Mutations in a minibinder against a TonB C-terminal domain-containing protein

Target, from Avrilella dinanensis (possibly one domain of the protein): MKQLFRLMLFFFPLVLSAQETEPIATLPNEDFQKIMRHLQSNYQVPDEVFNDTIKRIDYRVQFLINDEGRITEPEITYKTTECTACEKELMRVLKRTPAVNPLYRDDKKIKVSFIMPFVIRLE

Starting binder, 63 residues: MSDDYFVAIFVEPDAPDGRFLAYAFNRDDLEPGEDPSRLSKERAKELQDAALEKGYFSASELQ

The two are predicted to dock like this:
Amino acid sequence: MKQLFRLMLFFFPLVLSAQETEPIATLPNEDFQKIMRHLQSNYQVPDEVFNDTIKRIDYRVQFLINDEGRITEPEITYKTTECTACEKELMRVLKRTPAVNPLYRDDKKIKVSFIMPFVIRLE
Amino acid sequence: MSDDYFVAIFVEPDAPDGRFLAYAFNRDDLEPGEDPSRLSKERAKELQDAALEKGYFSASELQ
């Protein structure tokens, strides 16, 4: 009885733990560079955040590139400082990002969720 | 800002709609001889954390 349970645990966990997946693609990504340039060119640092004590604000932003190449579901998942105006501006710029080429795997369109850092420098 | 942005795209097994997950990082944080096409997801996360720490993905010009 216990030996059968141990055999099931041994077989089942090995299948799950062996799924350390290499990336399906790793490259300089022209579409990601276009998104970053759009953010850098259009993000306007709100005046209300300039003060003597805050030198930078760090964000992690998650968003979906859907199968039409559009950014959807933008979300800030990490921040070092509360700044409602900064976050609204980031969301405004992300939502206005022009469509990029749809991403493909094996000749089929895929949906990709990006997690990216974004840093606002105040000095 | 660096032009050497790399993106590693992985299968996301918990995604209900079959979406993939991409981590962005800077080429300069790779170790000598490290192959970016063979990164583990954990290593890609470490590289992204380094990119955040160093501020590679920052607003540098504003209109």

The site is built largely from exposed strand edges. Binder strand 1 pairs with target I24, A25 and L27, strand 2 with target S113 and I115, and the region around strand 3 with target V119. Several binder side chains gather on F32 in a target helix, while the binder's helix lies against target D58, R60 and P117.

The structures and binding effects described here may be plausible, but all are computed rather than measured. Each mutant is made from and compared with the current lead, initially the starting binder.

1. F10->Y + F25->A + P36->L sends computed binding sharply down. In the current lead, F10 on strand 1 rests against target T21, E22 and P23, loop residue P36 grazes the target, and F25 on strand 2 makes no lasting contact. The mutant cannot be placed reliably, so its contacts are unknown. Losing the F25 ring may weaken the binder's own fold.

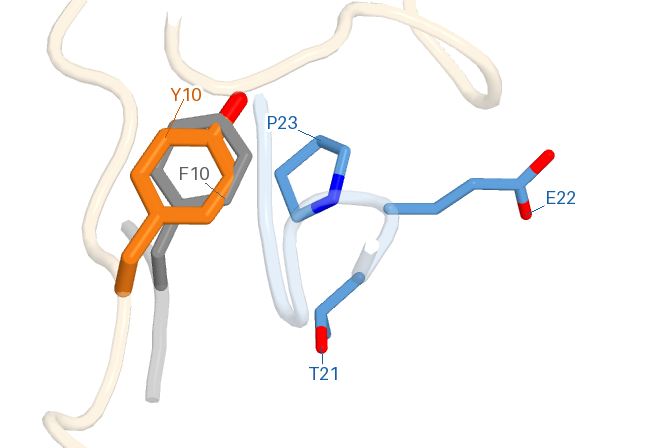
F10->Y overlaid on the earlier pose near target T21, E22 and P23, with the old side chain gray, the new one orange and target residues blue. Here and below, any dashes link polar atoms that lie close in one sampled model; the discussion ignores those that don't recur across predictions.

2. F6->L + R19->M + R38->I gives a much lower predicted affinity. Both arginines sit in binder loops and form salt bridges, R19 with target E73 and R38 with target E22, whereas F6 only brushes target L27. No dependable complex emerges. Uncharged replacements cannot keep either bridge, which could account for part of the loss.

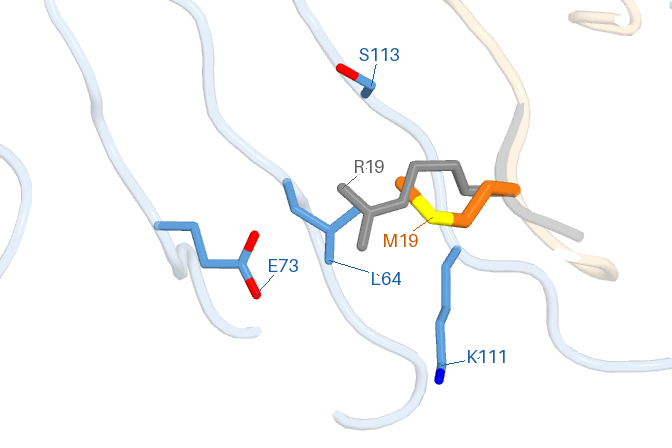
R19->M beside target L64, E73, K111 and S113.

3. With A8->I + A24->V + S40->A, computed binding goes down steeply. Binder A24 on strand 2 normally sits against target F32, A8 on strand 1 lightly meets target P23, A25 and T26, and S40 has no regular partner. The mutant's position is uncertain. Branched side chains usually suit strands, but here they may need more room than the alanines leave.

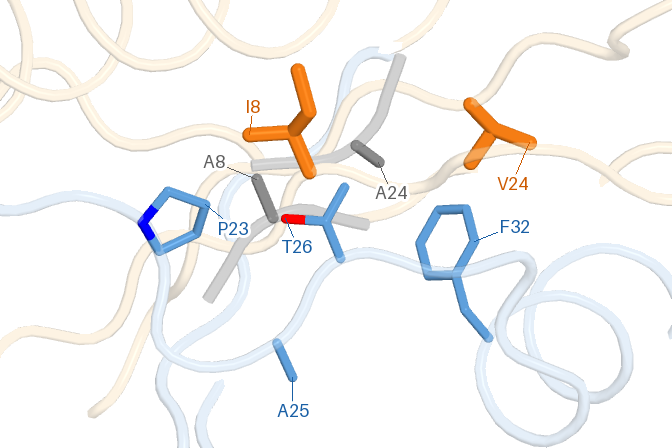
A24->V and A8->I on the earlier pose, with target P23, A25, T26 and F32.

4. Predicted affinity is far lower for V11->A + A22->L + Y23->R + L39->Y. Of these binder residues, only A22 is closely engaged, pairing its backbone with target S113 and I115 and touching target F114. Leucine might force the paired strands apart, although there is no trustworthy pose to confirm this.

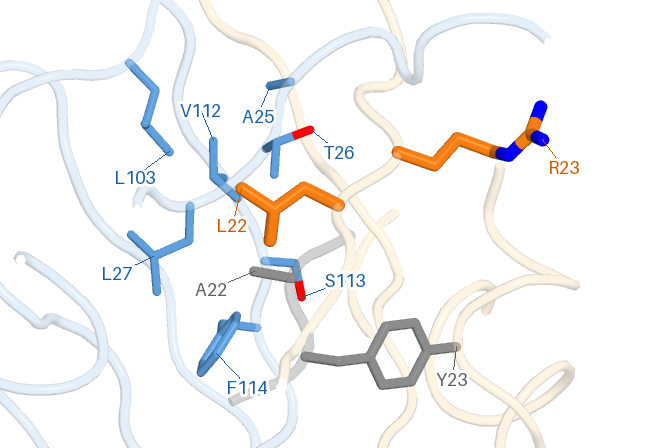
A22->L and Y23->R among target L27, V112, S113 and F114.

5. D17->K + A24->I + F57->W lowers predicted affinity. The binder shifts, with K17 forming salt bridges to target E73 and E75 and I24 reaching target F114 as well as F32. Binder F57 lies against target F32, M36 and P117 and shares a backbone hydrogen bond with target V119; W57 keeps only M36 of these and adds target M116. The larger ring may fit poorly enough to outweigh the new charge pairs.

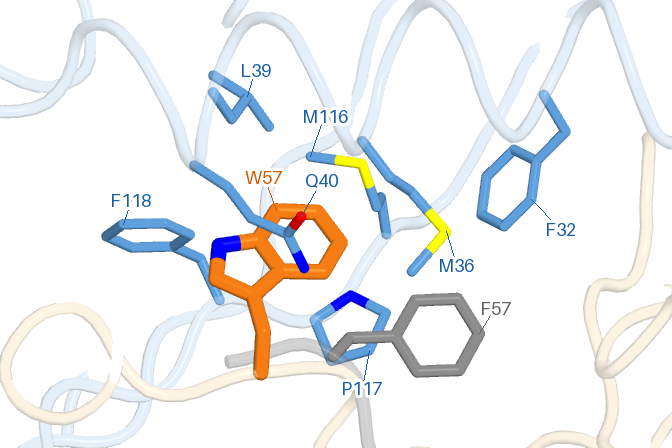
F57->W with target F32, M36, M116 and P117.

6. For F10->N + A24->R + L39->Y + K41->Q, computed binding goes far down. Binder L39 and K41 are marginal to the original interface. The other mutations remove the ring lying along target T21 to P23 and put a long, charged side chain where alanine meets target F32. Both seem poor matches for nonpolar packing, but the complex is too uncertain to show it.

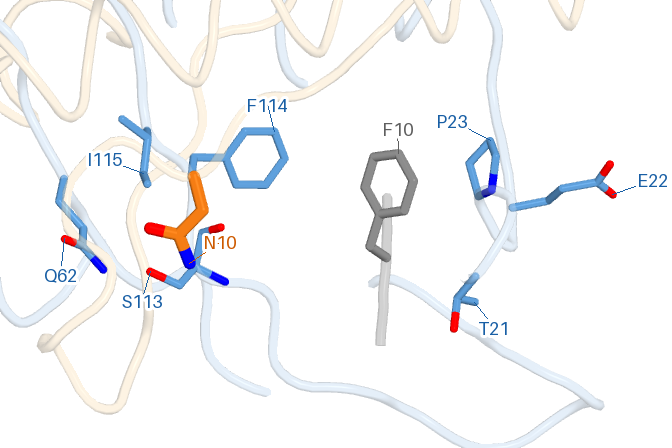
F10->N superimposed on the earlier pose near target T21, E22 and P23.

7. F10->L + L39->F + Q48->A + F57->Y leaves predicted affinity much lower. No reliable arrangement is found. Alanine cannot make the hydrogen bond from binder Q48 to the target I115 backbone, and Y57 would bring a hydroxyl toward nonpolar target F32, M36 and P117. Their effects cannot be separated from those of losing the F10 ring or enlarging L39.

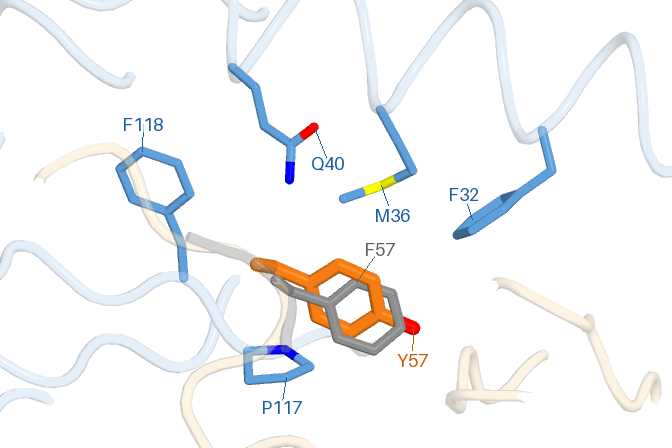
F57->Y near target F32, M36, Q40 and P117.

8. Computed binding goes down with F6->L + F20->I + L62->F. Binder loop residue F20 contacts target I24, R105 and I110 and pairs with the backbone of target K111 and S113, but I20 turns up at target F32 and Q33. Binder L6 now skims target Q62, S113 and I115, and F62 meets target T26. Such different partners suggest a reoriented binder.

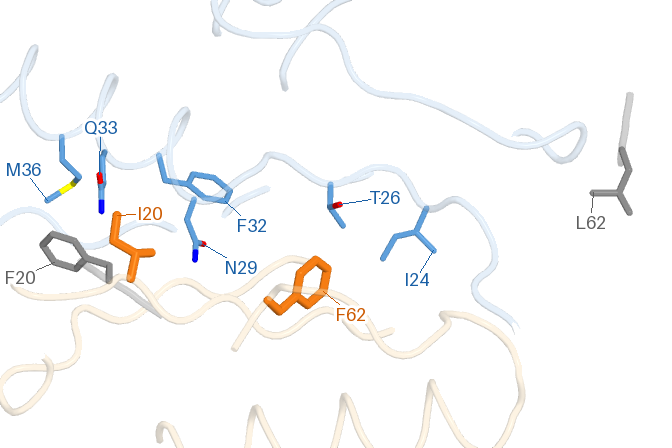
F20->I and L62->F near target T26, F32 and Q33, with the old binder laid onto the new pose.

9. F10->Y + Q48->L + A59->V gives higher predicted affinity. On strand 3, A59 offers only backbone pairing with target V119. V59 extends this to target R121 and nestles against target Q40, Y43, F118 and I120, plausibly filling a mostly nonpolar patch. In the binder helix, L48 gives up the hydrogen bond to target I115 but leans on target I115 and R60. Binder Y10 stays on target E22 and P23, so tyrosine alone is unlikely to explain mutant 1. No mutation is isolated, and all three pass into the current lead.

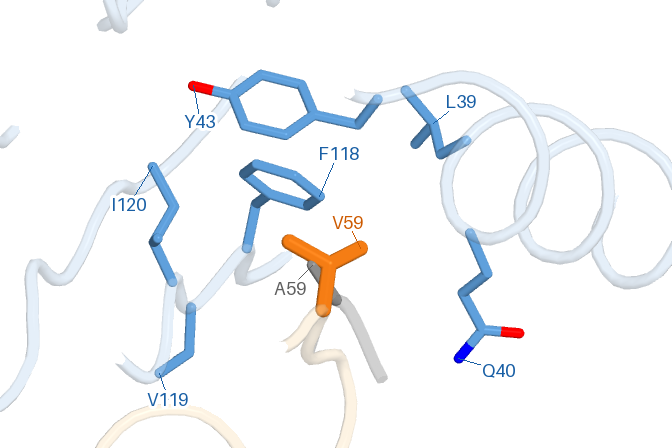
A59->V with target Q40, Y43, F118, V119 and I120.

10. L21->A + P36->A + G55->E takes computed binding a long way down. In the current lead, L21 covers target S113 and I115, while loop residues P36 and G55 make backbone hydrogen bonds with target T26 and R121, respectively. The mutant has no credible placement. Proline and glycine favor unusual backbone shapes, so replacing them may distort these loops.

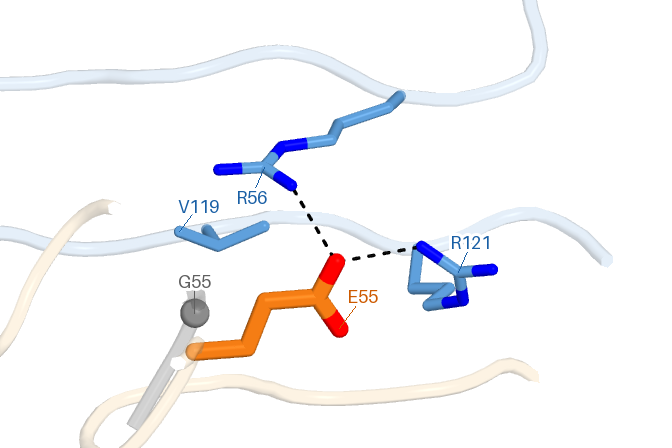
G55->E beside target R56, V119 and R121.

11. With D3->N + L21->V + R38->K + K41->R, computed binding goes up. Binder N3 gains a backbone hydrogen bond with target Q33, and V21 keeps target I115 while releasing S113. Binder K38 lacks the former salt bridge to target E22, and position 41 remains peripheral. These contacts do not clearly explain the gain, though valine's preference for strands may help. This mutant becomes the current lead.

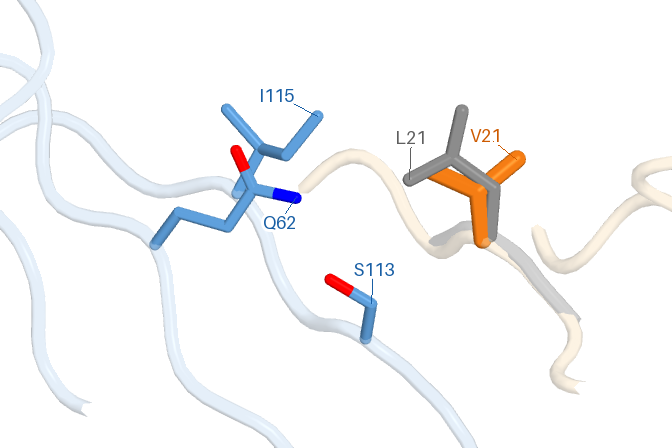
L21->V with target Q62, S113 and I115.

12. Predicted affinity is lower for I9->L + Y23->F + K54->N. Binder L9 preserves strand pairing and adds target V112, and F23 stays on target I115. At the end of the binder helix, N54 loses the backbone hydrogen bond with target R121. That loss, along with contacts dropped elsewhere to target T21, V112 and L122, may explain the decline.

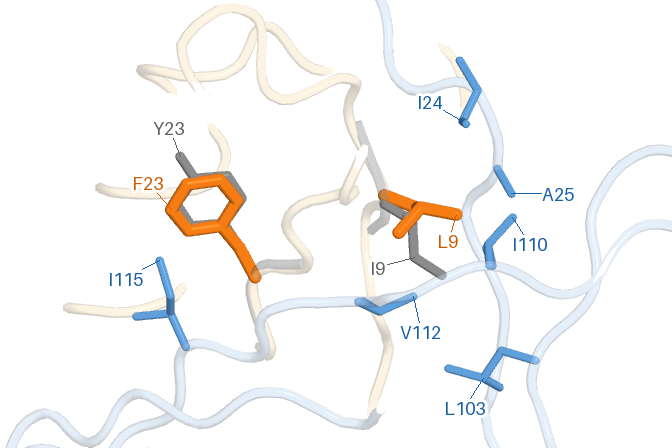
I9->L and Y23->F near target I24, A25, V112 and I115.

13. Y5->R + R19->N + G55->F + F57->A makes predicted affinity far lower. Binder Y5 and F57 both cover target F32 and M36 in the current lead, so the mutant strips aromatic packing from that helix. It also removes the charge that pairs with target E73 and the glycine beside target R121. With no believable pose, any of these could be responsible.

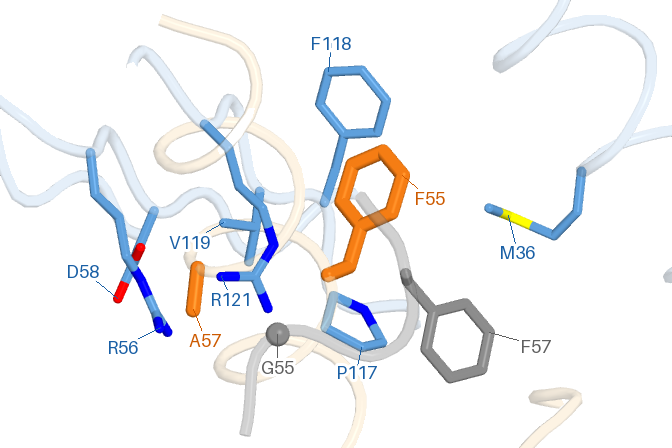
G55->F and F57->A on the earlier pose, with target M36, P117, V119 and R121.

14. Computed binding goes up for M1->Q + V11->P + F20->P. Binder P11 settles on target I24, which valine only grazes, and Q1 stays free. Binder P20 retains backbone pairing with target S113 but loses that with K111, along with the ring's packing. Elsewhere, binder V7, F57 and V59 gain packing on target L27, M116 and L39, respectively, while a few other contacts lapse. The prolines may stiffen the loop between strands 1 and 2 in a useful shape. All three mutations join the current lead.

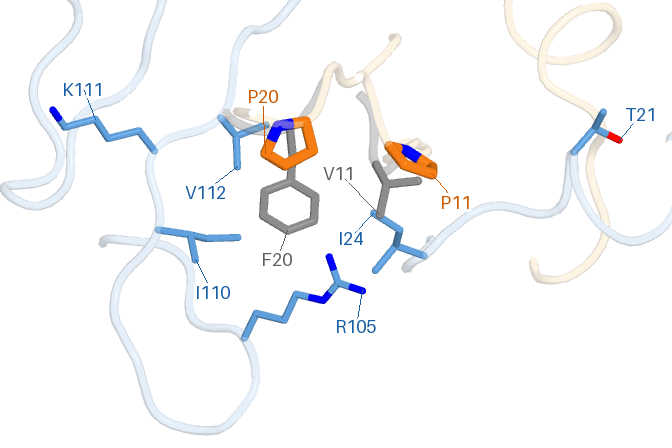
F20->P and V11->P with target I24, R105, I110, K111 and V112.

15. F6->R + Y10->I + L62->N brings computed binding down. Binder R6 trades packing on target L27 and P28 for a hydrogen bond to target N29, I10 leaves target T21 to P23, and N62 lets go of target E123. Binder Y5 and V7 also lose backbone bonds to target N29 and L27, suggesting that strand 1 partly peels away.

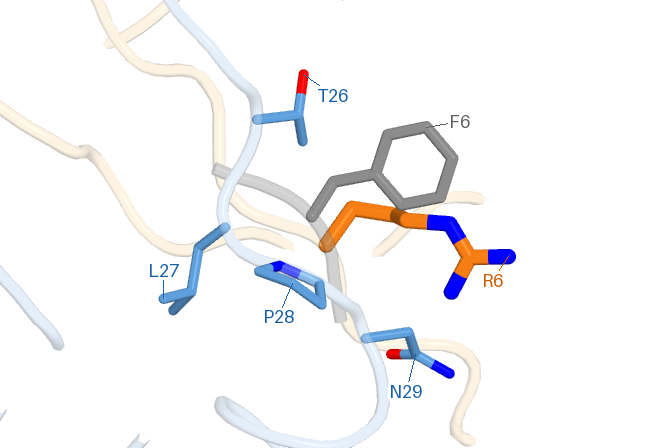
F6->R alongside target T26, L27, P28 and N29.

16. For P20->A + A22->L + A24->I, predicted affinity is much lower. All three original binder residues pair through the backbone with target S113 or I115, and the alanines face target F114 and F32. The mutant cannot be positioned with confidence. As with mutants 3 and 4, crowding along strand 2 is a reasonable inference.

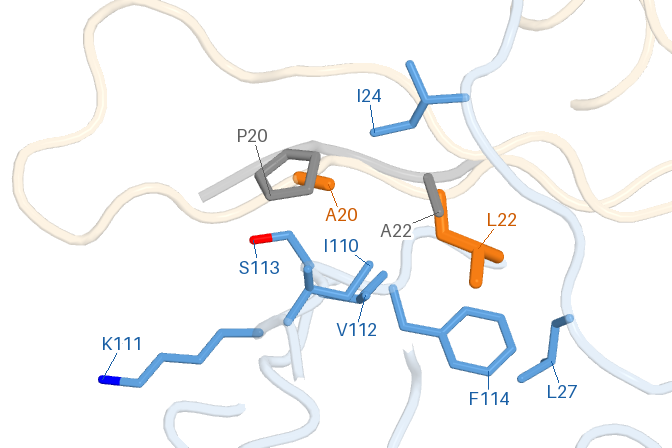
A22->L and P20->A near target L27, V112, S113 and F114.

17. A8->F + A24->F + L52->N drives computed binding sharply down. The new rings add contacts, F8 with target P23 and F24 with target F114 through P117. However, binder N52 loses leucine's packing on target D58 and Y78, binder Y5 loses target M36 and its backbone bond to target N29, and binder F6 comes off target L27. Added bulk may gain local contact at the expense of the wider fit.

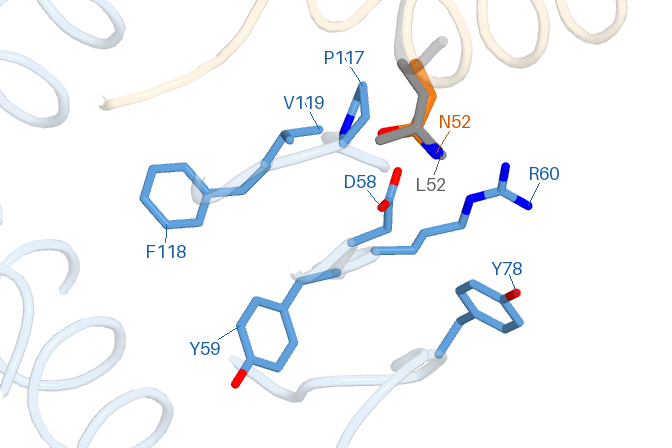
L52->N with target D58, R60, Y78 and P117.

18. Predicted affinity is lower with Y10->F + A22->G + L48->N + E61->P. Binder G22 keeps its strand pairing but has no methyl group to touch target F114. Binder N48 exchanges packing on target R60, I115 and P117 for a hydrogen bond to the I115 backbone. Binder F10 loses target T21, while P61 retains target V45 and F50. Reduced nonpolar packing is a possible cause, and the current lead stands.

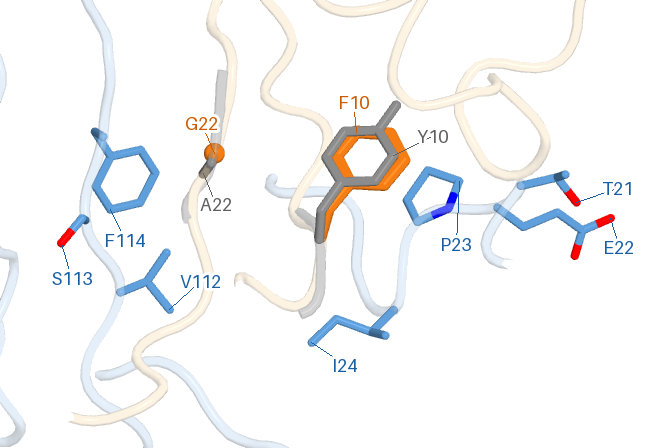
Y10->F and A22->G near target T21, E22, P23, S113 and F114.

The best design is mutant 14, which accumulates the mutations of mutants 9, 11 and 14 and has a far higher predicted affinity than the starting binder. Its interface is modelled with confidence.

Final binder: QSNDYFVAIYPEPDAPDGRPVAYAFNRDDLEPGEDPSKLSRERAKELLDAALEKGYFSVSELQ

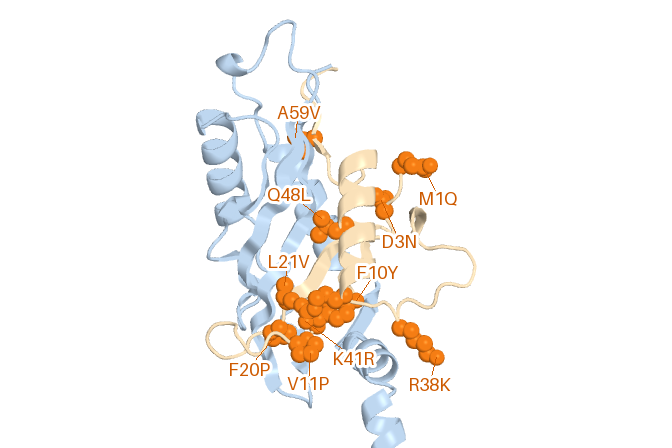
The whole final complex, with the target pale blue, the binder pale orange and side chains that differ from the start as orange spheres.

Because every mutant combines mutations, preferences at single positions are inferences. The predictions favor a binder that preserves backbone pairing along three stretches: binder Y5, V7 and I9 with target I24 to N29; binder P20, A22 and A24 with target S113 and I115; and binder F57 and V59 with target V119 and R121.

On that framework, they favor aromatic rings at binder 5 and 57 against target F32 and M36, with phenylalanine at 57, and further rings at binder 6 and 10. Alanine suits binder 8, 22 and 24, valine suits 21 and 59, and leucine suits helix positions 48 and 52. The favored binder loops carry prolines at 11, 20 and 36 and glycine at 55. Salt bridges from binder R19 to target E73 and binder D49 to target R60 persist, whereas the one to target E22 appears dispensable.

The predictions argue against enlarging the strand alanines, reducing binder A22 to glycine, replacing binder F57, or putting polar side chains at binder 6 and 52. They also disfavor new side-chain contacts that come with a loosening of strand 1 or a shift of the whole binder.